# Nanobody substitutions against an acyl carrier protein

The target is an acyl carrier protein from Legionellaceae.

Target sequence: MKITDEELKKIISKLSGSKADDIQDDTALIEDLHLDSLKIVELLAILSEEYQLEVSEEDAMNFHTYKDLYDFTQA

Starting nanobody, numbered sequentially along its chain: EVQLLESGGGEVQPGGSLRLSCAASGFTISTAFMSWYRQAPGKQREWVSTIFSSEFISYAESVKGRFTISRDNAKNTLYLQMSSLRAEDTAVYYCARKDVTLRPSGFELKVVWGQGTLVTVKP

Predicted complex (target, then binder):
């Protein structure tokens, strides 16, 4: 069960307050979207419950941009 | 002390509706990940729905379109509106506060449970 680009951007938009259309591959999760660690954990928890994503802290340390996260969800 | 107290359970005919309530004390419900779970006799407890602190909502596939989770922050109360009830929805329903931590091995989940409220859908 794989999330689409559109679906992932909608979730991130809800958490960050940014418009989904403004999120691009190189958009930084922390620096551009201002997602703190609690919001990132919430994002990953949503993905785990809704899309069955298996993720560890070590995986999450590599999620710097939207593309990093999106590519992880597709692997 | 964190406490969760469910109410609103009862007997209902197939196709009927019930609204469950979960009164929370000892914390602010809007800051937490709040879930409903249910446990039918002889079965494992299963997840029903979650409302996250951001108000993102998720549902188990078996209840999508029939159940609605919500919260009233002024009353510090979580709700589950159940409609189109079926015999397989018969269970004790539990309110849960979920504390999630990301660890090297994955998510670590700590749960505070309520005492449960029984929902019986007559055959």
């Amino acid at each position: 069960m794989k999330i689409t680009d559109e679906e992932l951007k909608k979730i991130i938009s809800k958490l960050s307050g940014s418009k989904a259309d403004d999120i691009q591959d190189d958009t930084a999760l922390i620096e551009d979207l201002h997602l703190d660690s609690l919001k990132i954990v919430e994002l990953l928890a949503i993905l785990s419950e809704e899309y069955q994503l298996e993720v560890s802290e070590e995986d999450a340390m590599n999620f710097h941009t939207y593309k990093d996260l999106y590519d992880f969800t597709q692997a | 002390e964190v406490q969760l107290l469910e109410s609103g359970g009862g007997e209902v005919q197939p196709g009927g509706s019930l609204r469950l309530s979960c009164a929370a004390s000892g914390f602010t419900i809007s800051t937490a990940f709040m879930s409903w779970y249910r446990q039918a006799p002889g079965k494992q407890r299963e997840w029903v729905s979650t409302i996250f602190s951001s108000e993102f909502i998720s549902y188990a596939e078996s209840v999508k379109g029939r159940f609605t989770i919500s919260r009233d922050n002024a009353k510090n109360t979580l709700y589950l509106q159940m409609s189109s009830l079926r015999a397989e929805d018969t269970a004790v329903y539990y309110c849960a506060r979920k504390d999630v931590t990301l660890r090297p091995s994955g998510f670590e989940l700590k749960v505070v449970w309520g005492q449960g409220t029984l929902v019986t859908v007559k055959p």

Every structure and outcome here is a computed prediction, and none has been tested by experiment.

## Trial 1

Q: The binder's Phe52, in CDR2, rests against target Glu42, Ala45, Ile46 and Glu49. What does tyrosine in place of Phe52 do?

A: It is predicted to be tolerated, with no clear gain. The binder shifts, Tyr52 finds no stable partner, and binder Ser58 loses its hydrogen bond to target Glu49. The contacts do not explain why this costs so little. The starting design remains the template, the best design so far, on which each trial builds.

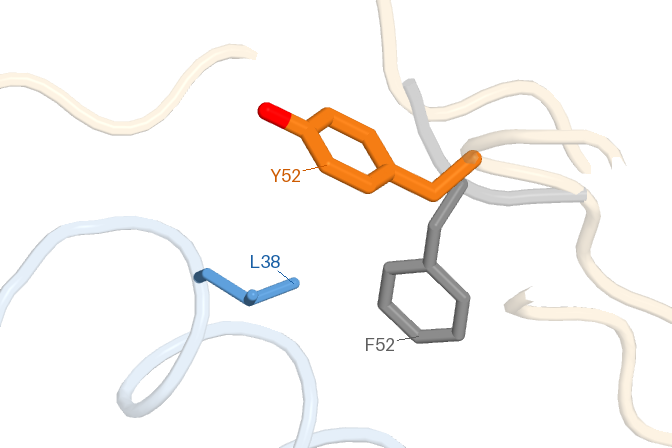
Tyrosine (orange) in place of Phe52 (gray), with target Leu38 (blue) and the old binder overlaid on the new pose. In every panel, a dashed line is a polar contact in that particular model; the description keeps to bonds found in a majority of the models.

## Trial 2

Q: In CDR3, Leu102 lies along target Val55, Ser56 and Glu57, while Pro104 grazes the last two. What follows from histidine in place of Leu102 and arginine in place of Pro104?

A: The pair is predicted to be severely damaging. The binder can no longer be placed reliably. Losing either leucine's nonpolar surface or proline's stiffening of the loop could be responsible.

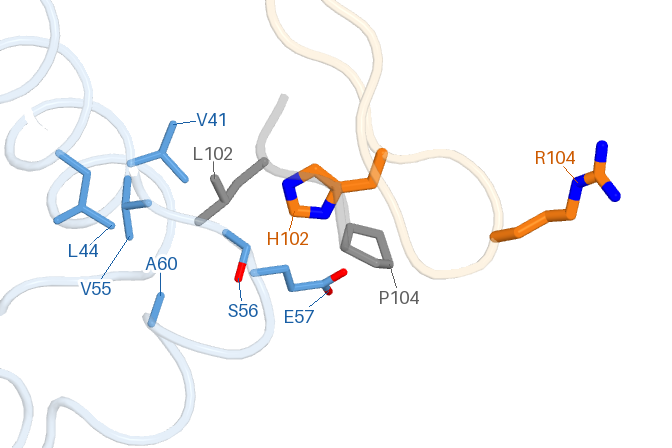
His102 and Arg104 overlaid on the earlier pose, with target Val55, Ser56 and Glu57.

## Trial 3

Q: Phe56 of CDR2 covers target Ile11, Lys14 and Ile46. How does valine in place of Phe56 fare?

A: It is predicted to weaken binding, and no dependable pose emerges. Valine is also hydrophobic, but probably too short to span these helical residues.

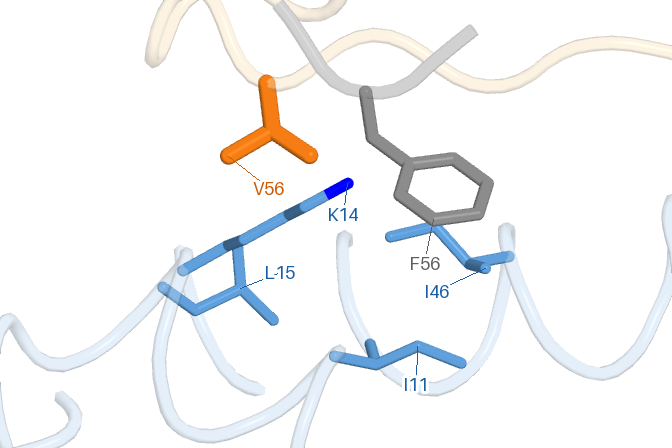
Valine in place of Phe56, with target Ile11, Lys14, Leu15 and Ile46.

## Trial 4

Q: Phe107 of CDR3 sits against Leu44, Ala45 and Ser48 on a target helix and Val55 in the adjoining loop. What about valine in place of Phe107?

A: This substitution is predicted to be damaging. The binder's placement becomes uncertain, perhaps because a short, branched side chain cannot fill the space between helix and loop.

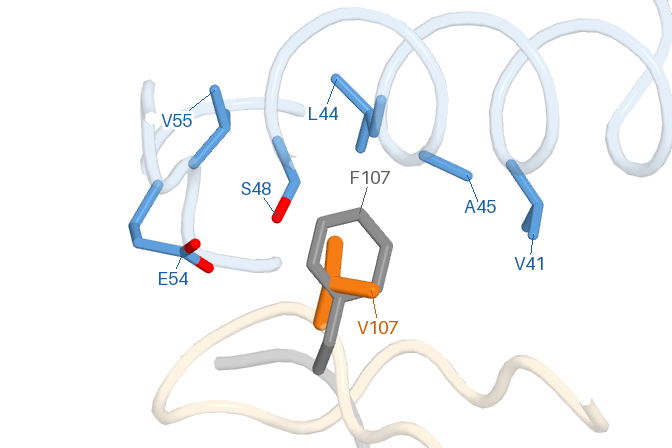
Valine in place of Phe107, with target Leu44, Ala45, Ser48 and Val55.

## Trial 5

Q: Arg103 of CDR3 forms a hydrogen bond with target Glu57, backbone to backbone. What happens with asparagine in place of Arg103?

A: Binding is predicted to weaken. Asn103 holds no lasting contact, although binder Phe33 and Ser58 pick up target Ala45 and Glu50, respectively. Even a backbone bond may depend on the side chain, which can shape the loop or, in arginine's case, draw it toward an acidic surface.

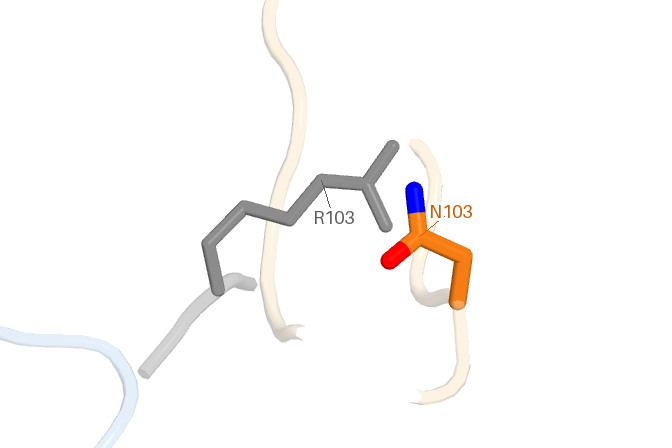
Asparagine in place of Arg103, with the old binder overlaid on the new pose.

## Trial 6

Q: Binder Phe56 meets target Ile11, Lys14 and Ile46. What does tyrosine in place of Phe56 bring?

A: It is predicted to strengthen binding greatly, and the variant becomes the template. The ring keeps its partners and adds a hydrogen bond to target Glu50. Binder Ser58 now touches that glutamate too, while Phe52 leaves target Glu49. The hydroxyl probably supplies a polar anchor without sacrificing hydrophobic packing.

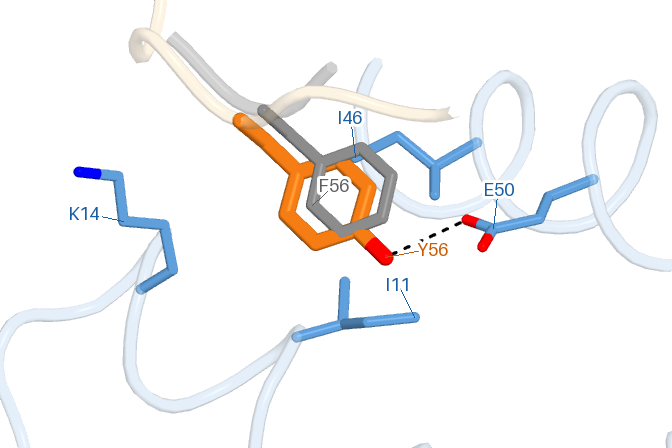
Tyrosine in place of Phe56, with target Ile11, Lys14, Ile46 and Glu50.

## Trial 7

Q: Binder Phe52 now lies on target Glu42, Ala45 and Ile46. How does leucine in place of Phe52 compare?

A: Leucine is predicted to be damaging. The binder adopts another pose, with Leu52 against target Val41 and Glu42. A broad, flat ring may suit this helix face better than a branched chain.

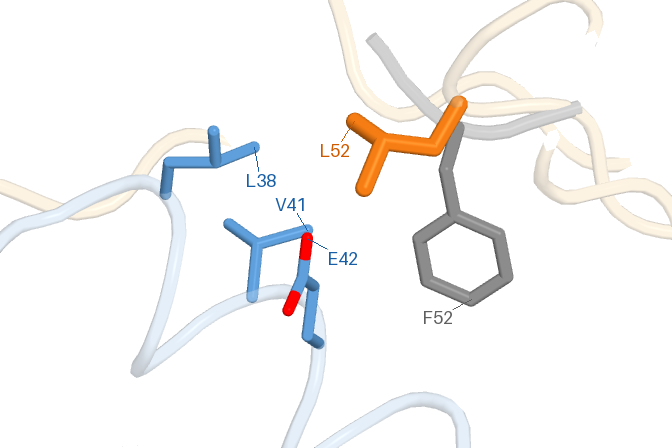
Leucine in place of Phe52, overlaid in the new pose with target Leu38, Val41 and Glu42.

## Trial 8

Q: Binder Phe107 contacts target Leu44, Ala45, Ser48 and Val55. What is the effect of methionine in place of Phe107?

A: The substitution is predicted to be advantageous and joins Tyr56 in the template. Met107 keeps the helix contacts and makes a main-chain hydrogen bond with target Val55. Binder Val100 also settles against target Val41 and Ala45, and binder Phe33 reaches Ala45. A long, flexible side chain plausibly fills the site while letting CDR3 sit closer.

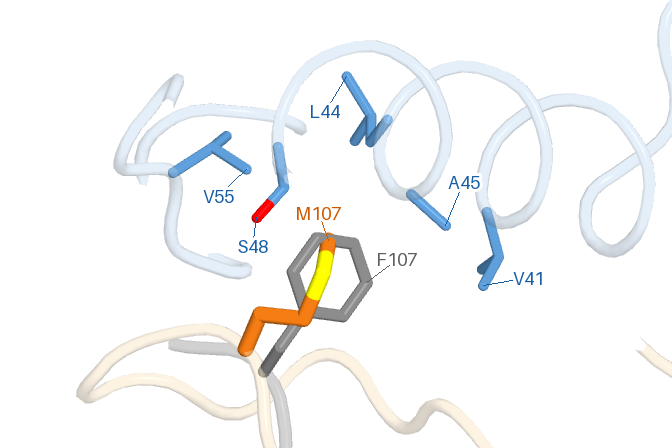
Methionine in place of Phe107, with target Leu44, Ala45, Ser48 and Val55.

## Trial 9

Q: In CDR3, Val100 touches target Val41 and Ala45, and Gly106 skims target Val55 and Ser56. What comes of isoleucine in place of Val100 and glutamate in place of Gly106?

A: Together they are predicted to weaken binding sharply. Ile100 moves to target Leu38, Glu106 has no stable partner, and binder Trp47 and Ser58 lose hydrogen bonds to target Glu49. Added bulk, lost glycine flexibility or a negative charge near an acidic target could each contribute.

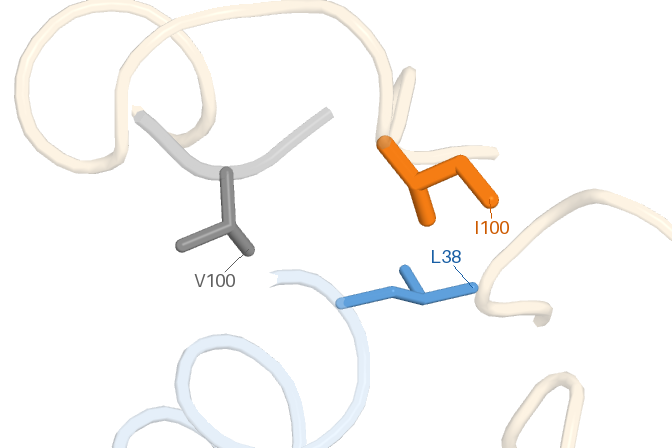
Isoleucine in place of Val100, overlaid in the new pose with target Leu38.

## Trial 10

Q: Binder Tyr56 covers target Ile11, Lys14 and Ile46 and hydrogen-bonds to Glu50. With Met107 present, what does phenylalanine in place of Tyr56 do?

A: The reversal is predicted to be damaging. The ring contacts survive, but the bond to target Glu50 disappears, as does binder Trp47's bond to target Glu49. This supports the inference that the hydroxyl itself matters.

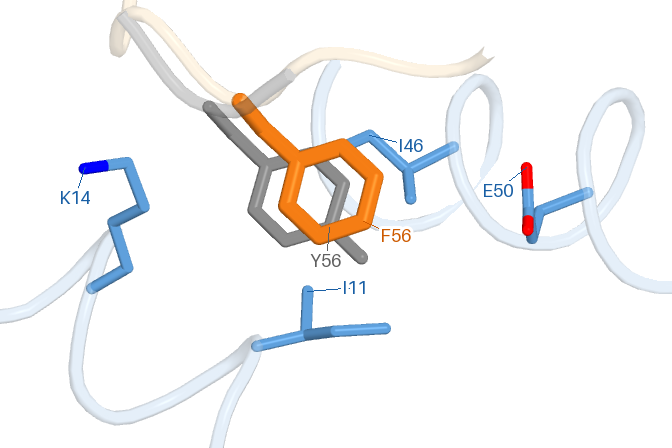
Phenylalanine in place of Tyr56, with target Ile11, Lys14, Ile46 and Glu50.

## Trial 11

Q: Thr50 of CDR2 sits against target Glu49 and hydrogen-bonds to it. How does histidine in place of Thr50 fare?

A: It is predicted to be highly damaging, leaving no reliable pose. Histidine can donate a hydrogen bond too, but its ring is probably too bulky for the space threonine occupies.

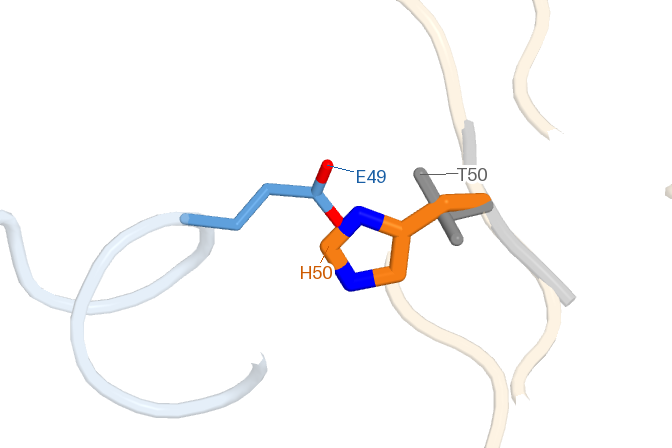
Histidine in place of Thr50, overlaid on the earlier pose with target Glu49.

## Trial 12

Q: Glu55 of CDR2 makes glancing contact with target Lys14. What happens with threonine in place of Glu55?

A: Binding is predicted to weaken greatly. The binder docks differently, with Thr55 just brushing target Glu49. So faint an original contact hardly explains the loss, though attraction to the lysine or the shape of the CDR2 turn may be involved.

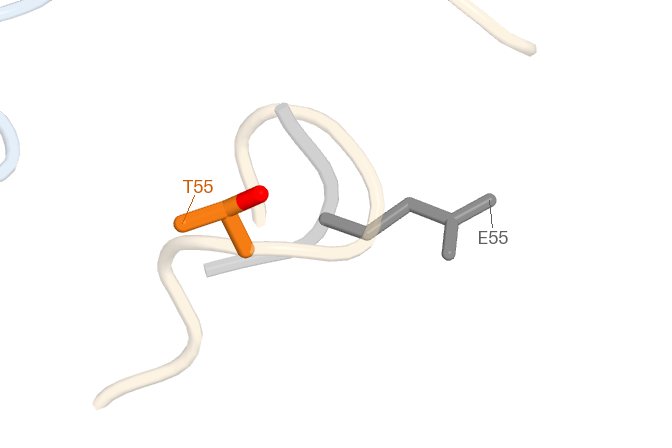
Threonine in place of Glu55, with the old binder overlaid on the new pose.

## Trial 13

Q: Binder Met107 nestles against target Leu44, Ala45 and Ser48 and bonds to the backbone of Val55. What about proline in place of Met107?

A: Proline is predicted to be very damaging. It retains only a faint touch on target Val55, and binder Trp47 and Ser58 lose their bonds to target Glu49. Proline has little reach, lacks a backbone NH and constrains the loop, any of which could spoil the fit.

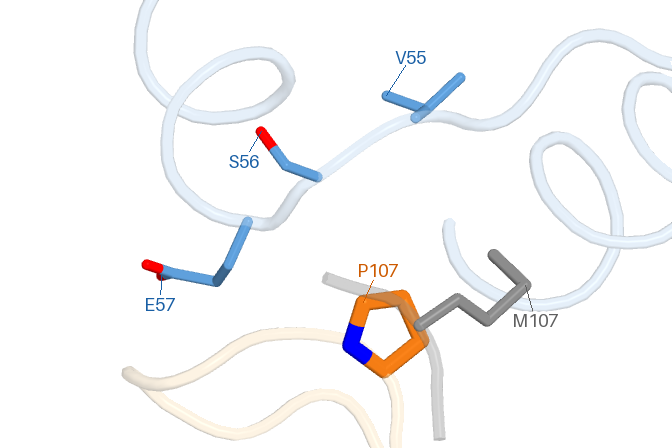
Proline in place of Met107, overlaid in the new pose with target Val55, Ser56 and Glu57.

## Trial 14

Q: Binder Phe52 lies on target Glu42, Ala45 and Ile46, and its neighbour Ser53 hydrogen-bonds to Glu42. What follows from tyrosine in place of Phe52 and threonine in place of Ser53?

A: The pair is predicted to strengthen binding, and both enter the template. Each position keeps its contacts, Tyr52 adds a hydrogen bond to target Glu49, and binder Ser58 switches its bond from Glu49 to target Glu50. The hydroxyls may now be better distributed among the glutamates. Tyr52 alone makes little difference on the starting template, so the gain may depend on Thr53 or on the intervening substitutions.

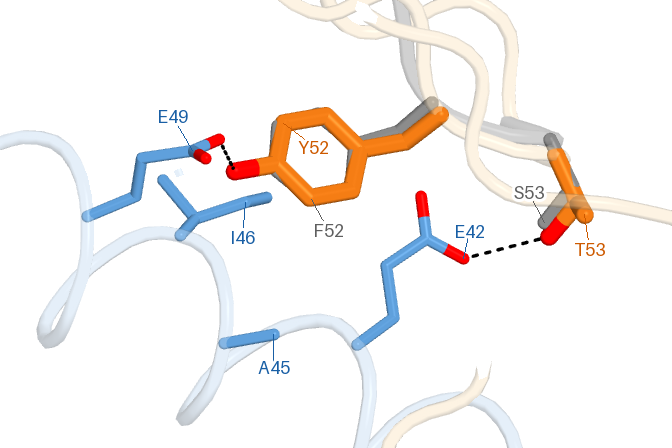
Binder Tyr52 and Thr53, with target Glu42, Ala45, Ile46 and Glu49.

## Trial 15

Q: Binder Thr50 and Tyr52 hydrogen-bond to target Glu49, and the tyrosine also covers Glu42, Ala45 and Ile46. What do serine in place of Thr50 and tryptophan in place of Tyr52 do?

A: They are predicted to be strongly damaging. Trp52 still covers the helix and bonds to target Glu50, which Ser50 only grazes. Target Glu49 gains packing partners but loses its hydrogen bonds from binder positions 47, 50 and 52. Covering a carboxylate while removing its donors is probably costly, though neither substitution can be singled out.

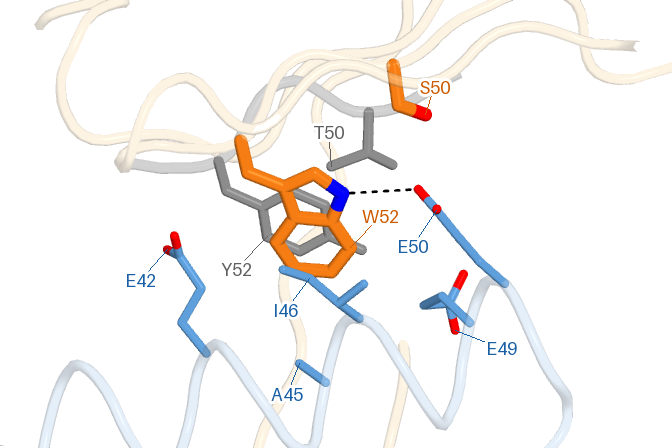
Binder Ser50 and Trp52, with target Glu42, Ala45, Ile46, Glu49 and Glu50.

## Trial 16

Q: Binder Val100 meets target Val41 and Ala45, while binder Leu102 now meets target Leu44, Ser56 and Glu57. How do alanine in place of Val100 and valine in place of Leu102 fare?

A: This combination is predicted to weaken binding substantially. Ala100 scarcely reaches its partners, Val102 keeps only Glu57, and binder Met107 loses target Ser48. Shortening both side chains likely leaves gaps beneath CDR3.

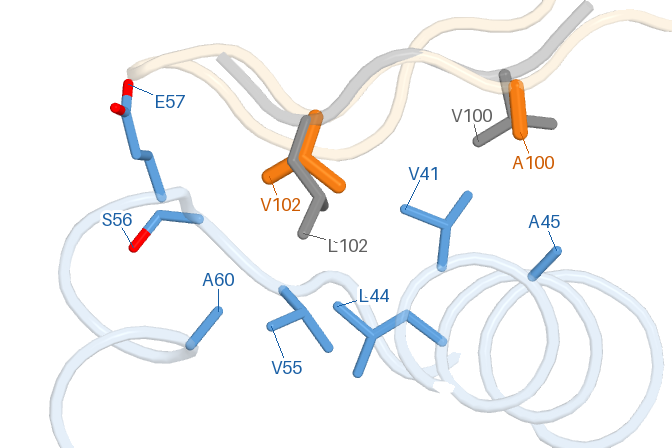
Binder Ala100 and Val102, with target Val41, Leu44, Ala45, Ser56 and Glu57.

## Trial 17

Q: Ser58 of CDR2 hydrogen-bonds to target Glu50. What does lysine in place of Ser58 do?

A: Lysine is predicted to be severely damaging. It touches Glu50 without forming a salt bridge, and binder Trp47 and Thr50 lose their bonds to target Glu49. Despite its complementary charge, the long side chain probably crowds this polar network.

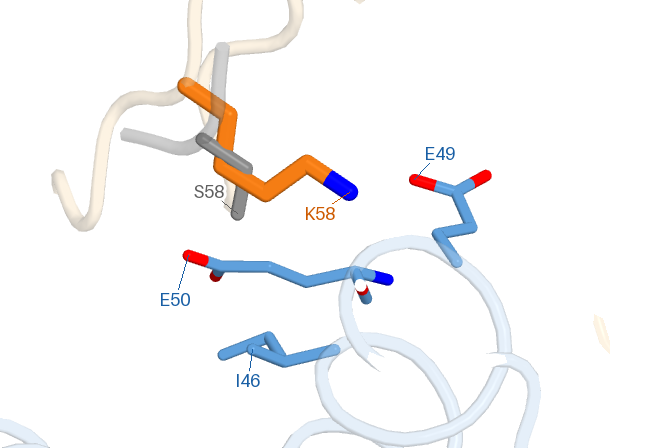
Lysine in place of Ser58, with target Ile46, Glu49 and Glu50.

## Trial 18

Q: Binder Tyr52 covers target Glu42, Ala45 and Ile46 and bonds to Glu49, while binder Thr53 bonds to Glu42. What comes of valine in place of Tyr52 and lysine in place of Thr53?

A: Binding is predicted to weaken markedly. In a changed pose, Val52 contacts only target Ala45, and Lys53 brushes target Leu38. Losing the ring and the hydroxyls probably unseats CDR2, but the two effects cannot be separated.

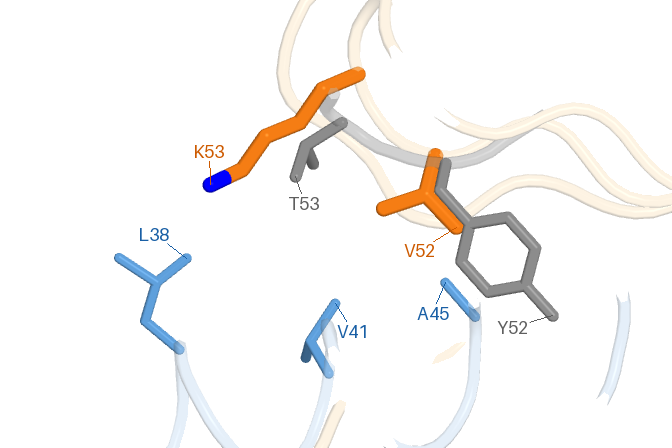
Binder Val52 and Lys53, with target Leu38, Val41 and Ala45 and the old binder overlaid.

## Trial 19

Q: Binder Met107 still contacts target Leu44, Ala45, Ser48 and the backbone of Val55. How does valine in place of Met107 compare?

A: It is predicted to be highly damaging, so the template stays. Val107 touches only target Leu44, while binder Val100 loses target Ala45 and binder Trp47 its bond to target Glu49. As in trial 4, valine seems to lack the reach.

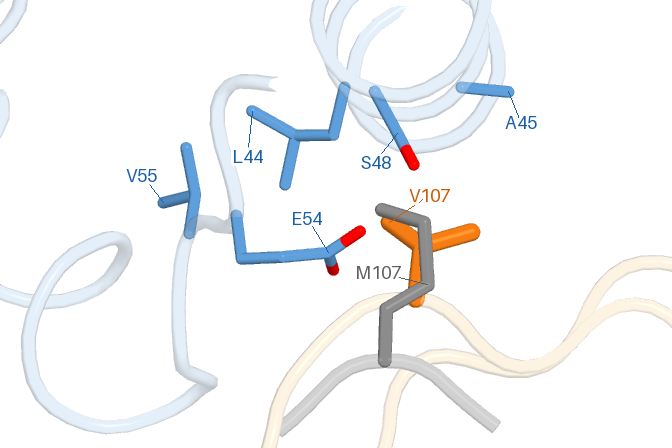
Valine in place of Met107, with target Leu44, Ala45, Ser48 and Val55.

## What the target wants

The best design is the variant from trial 14, which carries Tyr52, Thr53, Tyr56 and Met107. It is predicted to bind far more strongly than the start, through a confidently modelled interface.

Final sequence: EVQLLESGGGEVQPGGSLRLSCAASGFTISTAFMSWYRQAPGKQREWVSTIYTSEYISYAESVKGRFTISRDNAKNTLYLQMSSLRAEDTAVYYCARKDVTLRPSGMELKVVWGQGTLVTVKP

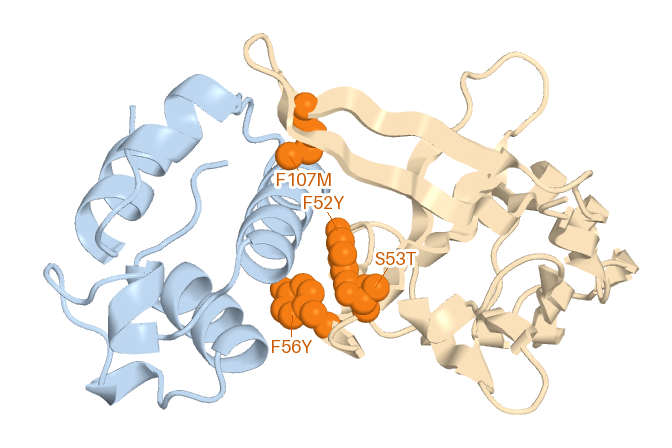
The final complex, with the target pale blue, the binder pale orange and the substituted side chains as orange spheres.

The predictions favor a binder that covers the target's nonpolar helix surface while offering well-placed hydrogen bonds to its glutamates. Target Glu42 pairs with binder Thr53 and Ser54, and target Glu50 with binder Tyr56 and Ser58. Target Glu49 takes hydrogen bonds from the binder's framework Trp47 and CDR2 Thr50 and Tyr52, plus a salt bridge from CDR3 Lys98.

In CDR2, the favored pattern is tyrosine at 56, tyrosine at 52 together with threonine at 53, and small hydroxyl-bearing residues at 50 and 58. In CDR3, it is flexible methionine at 107, with Val100 and Leu102 supplying nonpolar contact and Arg103 holding the backbone of target Glu57. Phe33 of CDR1 adds cover over target Glu42 and Ala45.

The predictions disfavor short side chains at binder positions 56 and 107, loss of the ring at 52, histidine at 50, lysine at 58 and changes that strip target Glu49 of its hydrogen bonds. They also favor keeping binder Glu55, however little it appears to touch.